The target is a DUF86 domain-containing protein from Acetobacteraceae.

Target sequence: MTRAPRDDVALLRDILKSAEAALRFAEGLDERAFLASELHQQAIIRAIGIVGEAAWRMTPGFKAAHADVPWQAMAGMRHRIVHDYADVDLDLVWRVVVHELPPLVSRLRPLVPRDESA

Starting binder: MSKLDKKKKELKDLIEKVMERVKEGKGEIDEDSEDFFKSAETLLKVLKKSKSSKEVKRVLRSFRFTTFVYFSDSKDPENIKLLKKVEKMEQ

All structures and binding effects here are computed predictions, and experiments might show something different.

## Step 1: Phe68Tyr + Glu87Arg

After Phe68Tyr + Glu87Arg, predicted affinity for the target is higher, and this variant becomes the parent sequence. On binder helix 3, Phe68 lies against target Leu92, Arg95, Val96 and Glu100; the more polar tyrosine keeps only Arg95 and Glu100. Binder position 87, on helix 4, makes no lasting contact either way. Nearby, binder Ser72 gains a hydrogen bond to target Arg80 as binder Tyr70 loses one. These contacts don't explain the gain, and neither substitution can take sole credit.

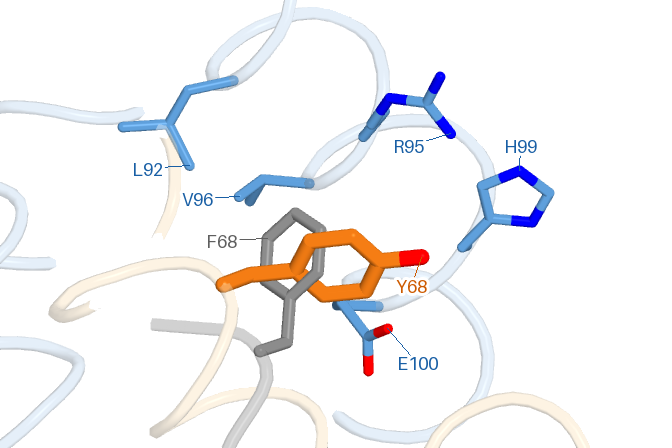
Phe68Tyr beside target Leu92, Arg95, Val96 and Glu100, with the old side chain gray, the new one orange and target residues blue. These views use one predicted model apiece and draw its polar contacts as dashes; the description keeps to bonds found in a majority of the models.

## Step 2: Arg64Glu

Relative to the parent sequence, Arg64Glu is predicted to bind far worse. Arg64, on binder helix 3, forms a salt bridge with target Glu100. Glutamate puts a negative charge beside that carboxylate, and binder Tyr68 shifts from target Glu100 toward Leu92. Turning attraction into repulsion is the likely cause.

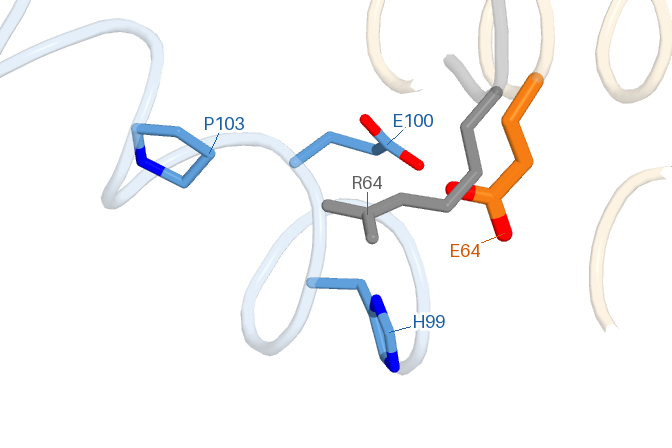
Arg64Glu with target His99, Glu100 and Pro103.

## Step 3: Phe65Val + Asp73Gln

With Phe65Val + Asp73Gln, the modelled interaction is strongly disfavoured. Binder Phe65, on helix 3, sits among target Pro70, Met74, Met77, Val96 and Glu100, while Asp73, in the following binder loop, pairs with target Arg80. The variant cannot be placed reliably. Valine is presumably too short to fill that largely hydrophobic site, but the salt bridge is removed at the same time.

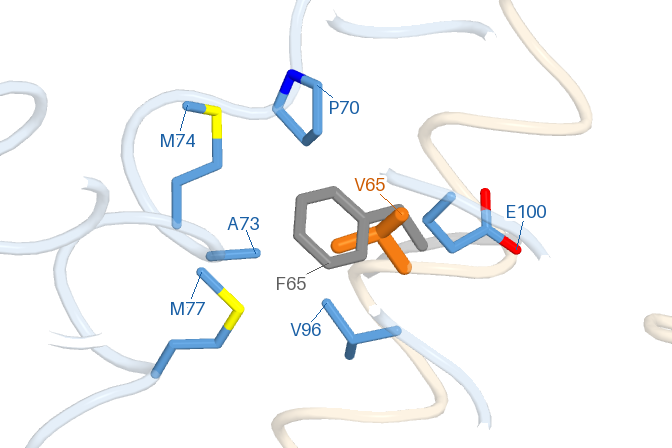
Phe65Val among target Pro70, Met74, Met77, Val96 and Glu100.

## Step 4: Arg64Gln + Phe65Met

Adding Arg64Gln + Phe65Met to the binder is expected to make binding much weaker. Neutral Gln64 gives up the salt bridge to target Glu100 and finds no replacement. Met65 keeps most of the ring's neighbours but misses target Val96, and binder Tyr68 and Tyr70 slip off target Arg95 and Ala73, respectively. The lost charge, the lost ring or both could be responsible.

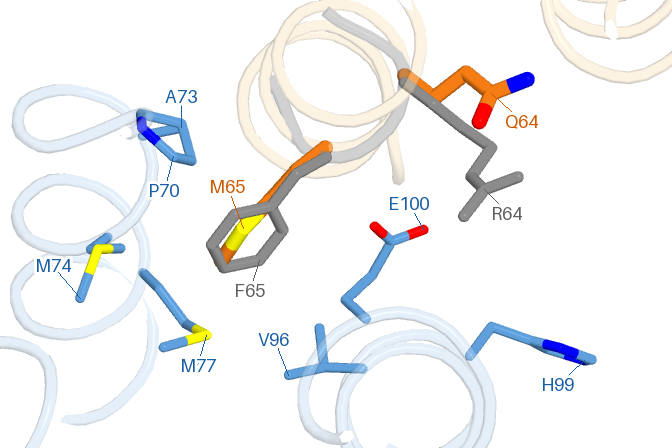
Arg64Gln + Phe65Met with target Pro70, Met74, Met77, Val96 and Glu100.

## Step 5: Ser62Ile

The binder with Ser62Ile is predicted to bind the target far less avidly than the parent sequence. Ser62, on binder helix 3, hydrogen-bonds to the backbone of target Asp68 and rests against Pro70. Isoleucine touches both but cannot make that bond, and binder Val46, Tyr68 and Tyr70 all lose contacts. Such scattered losses suggest that the branched side chain wedges the helix away from this target loop.

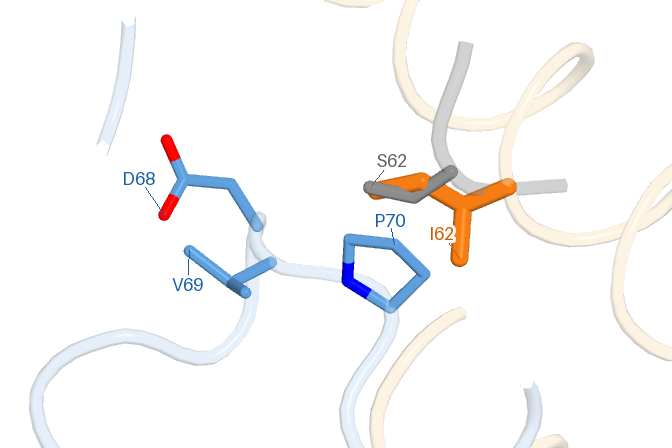
Ser62Ile against target Asp68, Val69 and Pro70.

## Step 6: Val69Thr + Tyr70Gln

Relative to the parent sequence, Val69Thr + Tyr70Gln makes the predicted interaction much weaker. On binder helix 3, Val69 covers target Ala73 and Met77 and makes a backbone hydrogen bond with target Arg80; Tyr70 also leans on Ala73. No dependable binding mode emerges for the variant. Both replacements are more polar, which plausibly suits this nonpolar patch poorly.

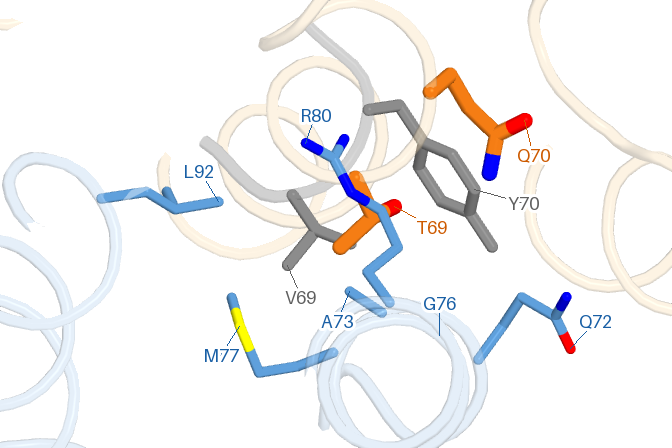
Val69Thr + Tyr70Gln with target Ala73, Met77 and Arg80.

## Step 7: Ser39Trp + Val69Tyr

After Ser39Trp + Val69Tyr, predicted affinity is far lower. Ser39, on binder helix 2, only grazes target Gln72 and Ala73, and binder Val69 already fills the space over target Ala73 and Met77. The variant's position on the target is uncertain, but either large ring could be too bulky for its site.

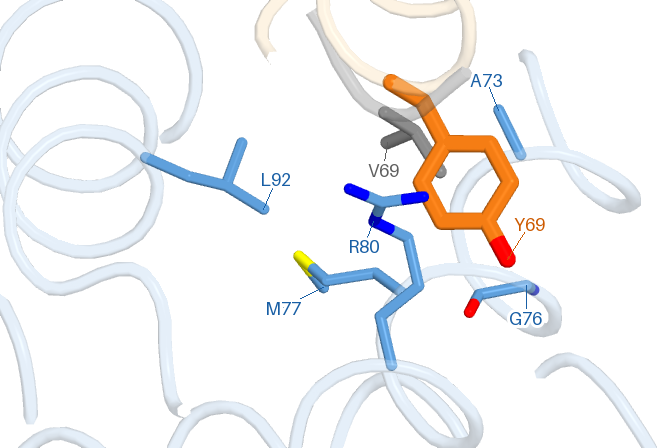
Val69Tyr, laid onto the earlier design's pose, with target Ala73, Gly76, Met77 and Arg80.

## Step 8: Phe65Leu + Val69Leu

Compared with the parent sequence, Phe65Leu + Val69Leu is expected to bind much worse. These binder positions lie a helical turn apart and share target Met77. Both stay hydrophobic, yet the complex is no longer modelled convincingly. Shape therefore seems to matter: leucine lacks phenylalanine's flat face and reaches further than valine.

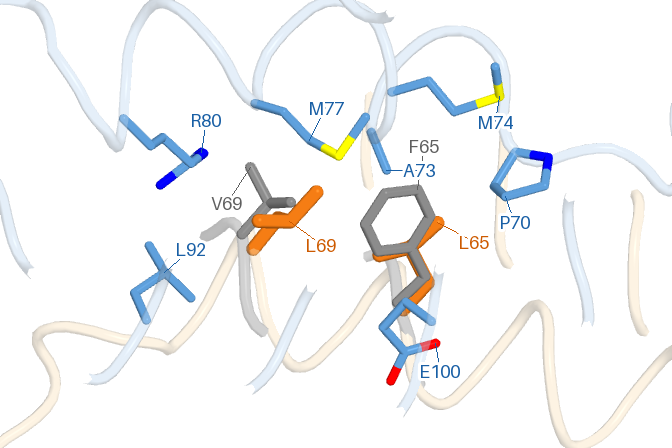
Phe65Leu + Val69Leu with target Pro70, Ala73, Met74 and Met77.

## Step 9: Thr66Asn

Under Thr66Asn, interaction with the target is expected to be disfavoured. Thr66, on binder helix 3, touches target Ala73. Asparagine keeps that contact, reaches target Gln72 and hydrogen-bonds to the Ala73 backbone, while binder Tyr70 regains its backbone bond with target Arg80. However, binder Val46, Tyr68 and Tyr70 lose packing against target Asp68, Glu100 and Ala73, respectively. The new bonds apparently don't repay the poorer fit.

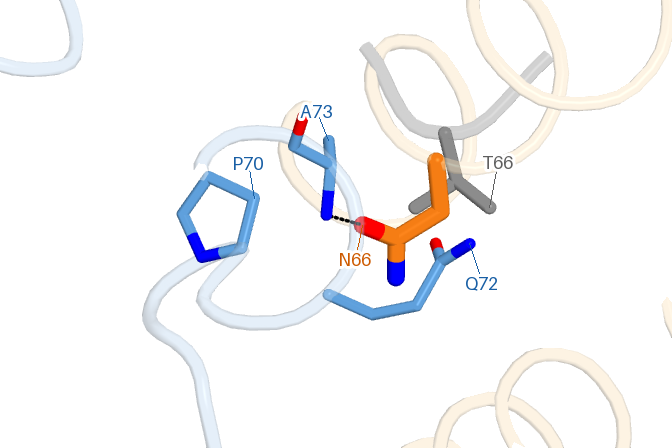
Thr66Asn with target Pro70, Gln72 and Ala73.

## Step 10: Val46Ile + Phe65Leu

Introducing Val46Ile + Phe65Leu makes predicted binding far weaker. Val46, on binder helix 2, meets the target loop at Ala67 and Asp68, and isoleucine adds a carbon there. The variant has no trustworthy pose. Loss of the binder's Phe65 ring, shared with step 8, is the likelier culprit, though Ile46 may contribute.

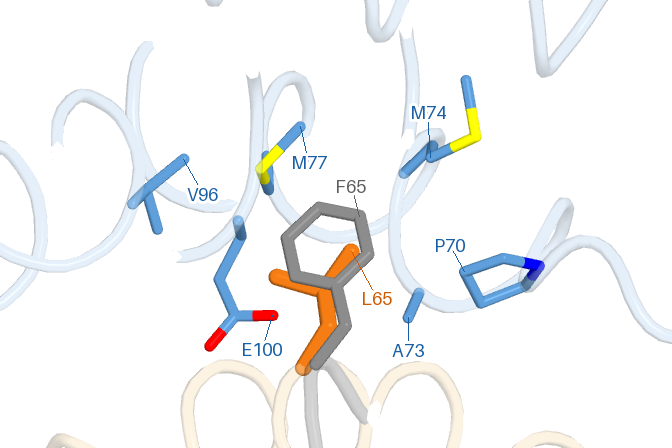
Phe65Leu among target Pro70, Met74, Met77, Val96 and Glu100.

## Step 11: Ser62Gly

The binder with Ser62Gly is expected to bind about as avidly as the parent sequence, which is retained. Glycine loses the hydrogen bond to target Asp68 and only brushes that residue and Pro70. Binder Val46 also leaves target Asp68, and binder Ser72 and Asp73 release target Arg80. Since all this is tolerated, isoleucine's penalty at position 62 probably comes from bulk rather than the missing hydroxyl.

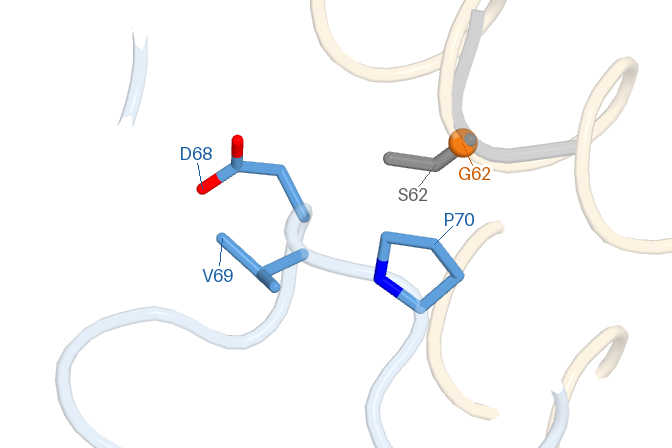
Ser62Gly against target Asp68, Val69 and Pro70.

## Step 12: Ser39Arg

Relative to the parent sequence, Ser39Arg makes the computed interaction far weaker. A small binder residue at the edge of target Gln72 and Ala73 becomes long and charged, and the binder no longer docks convincingly. Together with the tryptophan variant, this suggests there is little room here, however slight serine's own contact.

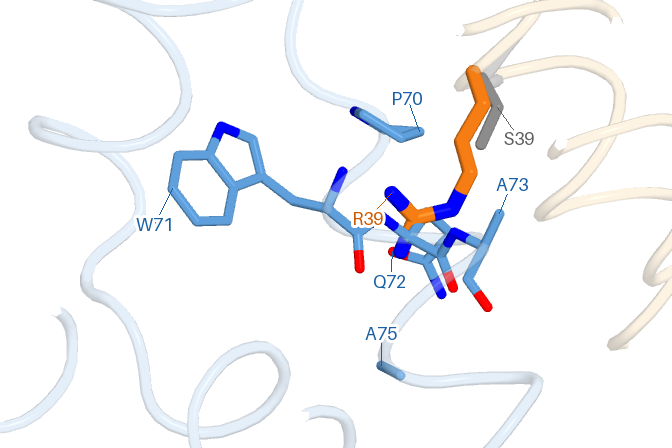
Ser39Arg, laid onto the earlier design's pose, with target Pro70, Trp71, Gln72 and Ala73.

## Step 13: Arg61Lys + Asp73Asn

After Arg61Lys + Asp73Asn, predicted affinity is about the same, so the parent sequence stays. Arg61, on binder helix 3, rests on target Pro103, which lysine only skims. Binder Asn73 trades the salt bridge with target Arg80 for a hydrogen bond to target Asp89. Arg80 also loses binder Ser72 but gains contacts with binder Val69 and Tyr70. The salt bridge looks dispensable, pointing to Phe65Val as the main problem in step 3.

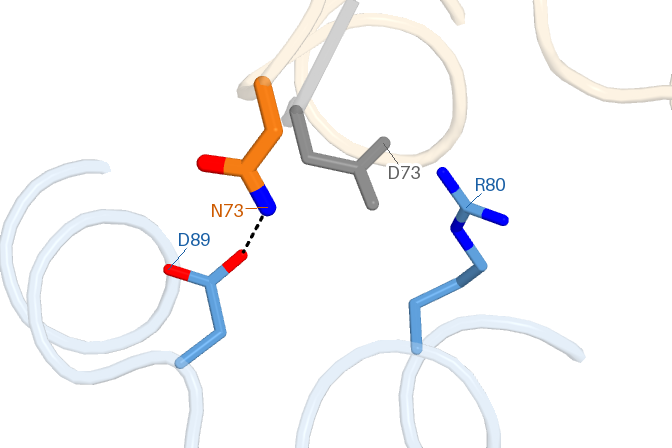
Asp73Asn with target Arg80 and Asp89.

## Step 14: Val46Tyr + Ser72Tyr

Relative to the parent sequence, Val46Tyr + Ser72Tyr is predicted to bind worse. Binder Tyr46 touches target Ala67 and Asp68, just as valine does. In the binder loop, Tyr72 spreads over target Arg80, Asp89 and Leu92 but loses serine's hydrogen bond to Arg80, and binder Tyr68 comes off target Arg95. Either ring may disturb the fit despite the added surface.

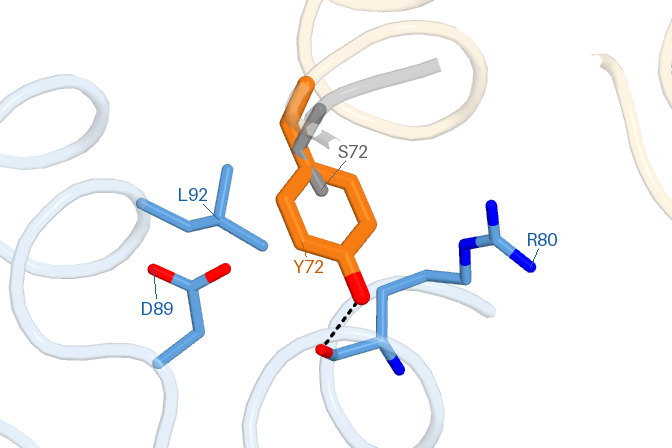
Ser72Tyr with target Arg80, Asp89 and Leu92.

## Step 15: Arg61Asn

With Arg61Asn, the modelled interaction is favoured, and this becomes the parent sequence. Binder Arg61 lies against target Pro103, whereas the shorter asparagine scarcely reaches Pro103 or Glu100. No new contact accounts for the gain. Removing a positive charge from the neighbourhood of target Arg107 might help, and would fit lysine bringing no improvement in step 13.

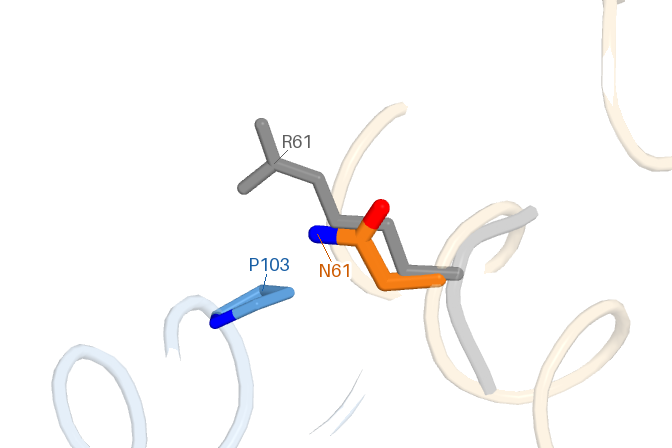
Arg61Asn beside target Pro103.

## Step 16: Phe65Val + Arg87Ala

Adding Phe65Val + Arg87Ala is expected to make binding much weaker. In the current parent, binder Arg87 sits near the like-charged target Arg95, so alanine might relieve some repulsion. But valine removes the ring that spans target Pro70, Ala73, Met74, Met77 and Glu100, and no reliable complex results. Once more, losing binder Phe65 is the probable cause.

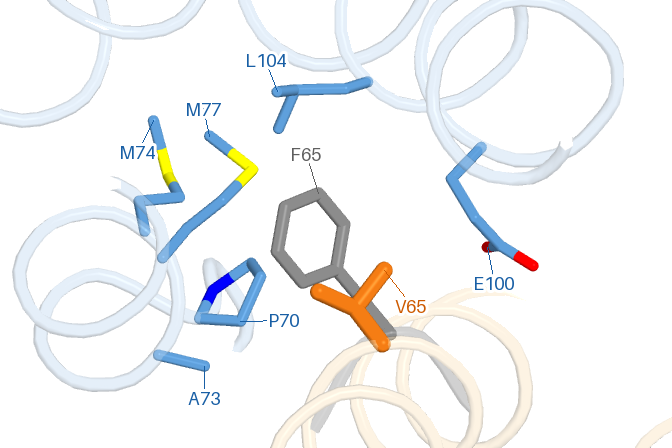
Phe65Val, laid onto the earlier design's pose, with target Pro70, Ala73, Met74, Met77 and Glu100.

## Step 17: Asp35Glu + Arg58Gln

The binder with Asp35Glu + Arg58Gln is predicted to bind about as avidly as the parent sequence, and is not carried forward. On binder helix 2, the longer Glu35 loses aspartate's hydrogen bond to target Gln72. On helix 3, Gln58 keeps arginine's contacts with target Asp68 and Arg107, removes the charge clash with Arg107 and hydrogen-bonds to the Asp68 backbone. A loss and a gain may cancel, or both may be minor.

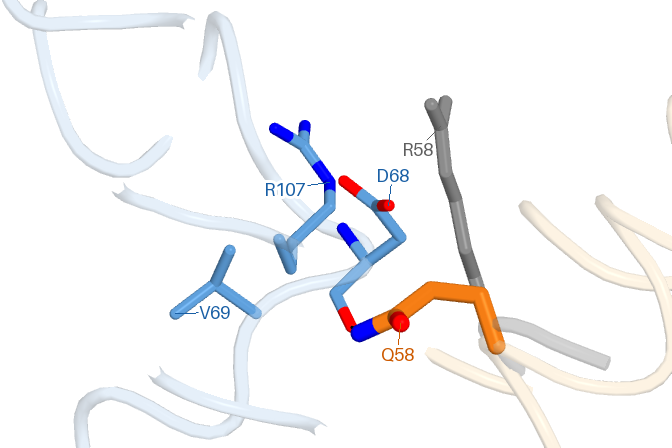
Arg58Gln with target Asp68, Val69 and Arg107.

## Step 18: Tyr68Leu + Asp73Ser

Relative to the parent sequence, Tyr68Leu + Asp73Ser makes the predicted interaction stronger, and both substitutions are kept. Binder Leu68 gives up tyrosine's hydrogen bond to target Arg95 but adds nonpolar contact with target Leu92 and Val96. Binder Asp73, which in the parent lies near target Asp89, becomes a neutral serine that just reaches target Arg80. Binder Tyr70 also recovers its backbone bond with Arg80. Better packing and less repulsion could both contribute.

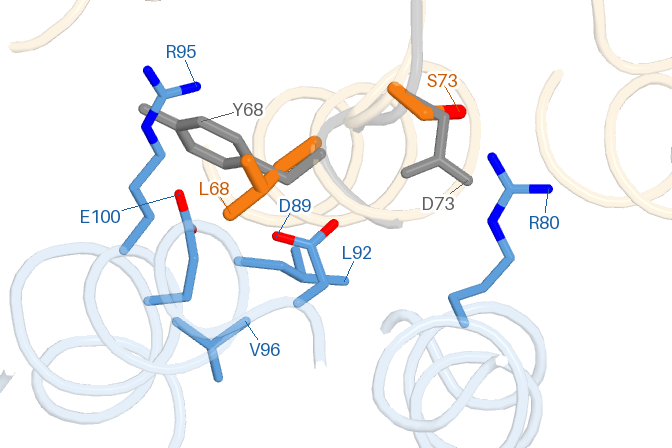
Tyr68Leu + Asp73Ser with target Arg80, Asp89, Leu92, Arg95, Val96 and Glu100.

## The resulting design

The best design carries Arg61Asn + Phe68Leu + Asp73Ser + Glu87Arg. It is predicted to bind far better than the starting binder, with a confidently modelled interface.

Final sequence: MSKLDKKKKELKDLIEKVMERVKEGKGEIDEDSEDFFKSAETLLKVLKKSKSSKEVKRVLNSFRFTTLVYFSSSKDPENIKLLKKVRKMEQ

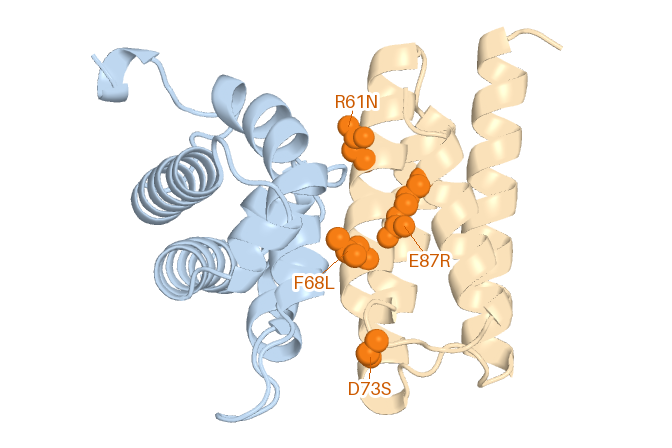
The final complex, with the target pale blue, the binder pale orange and side chains that differ from the start as orange spheres.

## What this target wants

The predictions favour an interface carried by binder helix 3. Phe65 supplies a ring for the site formed by target Pro70, Met74, Met77 and Val96; every variant replacing it fares far worse, although each has a second substitution. Arg64 supplies a positive charge for target Glu100. Compact, nonpolar Val69 and aromatic Tyr70 cover target Ala73 and make backbone hydrogen bonds with Arg80, and Leu68 suits target Leu92 and Val96. Binder helix 2 adds support, with Asp32 at target Arg80, Asp35 at Gln72, and Thr42 and Val46 at Ala67.

The predictions also favour small side chains at binder positions 39 and 62, threonine over asparagine at 66, and short, neutral polar residues at 61 and, less certainly, 73. They argue against an acid facing target Glu100, bulk at those tight positions, and extra hydrogen bonds or surface gained at the expense of the central packing.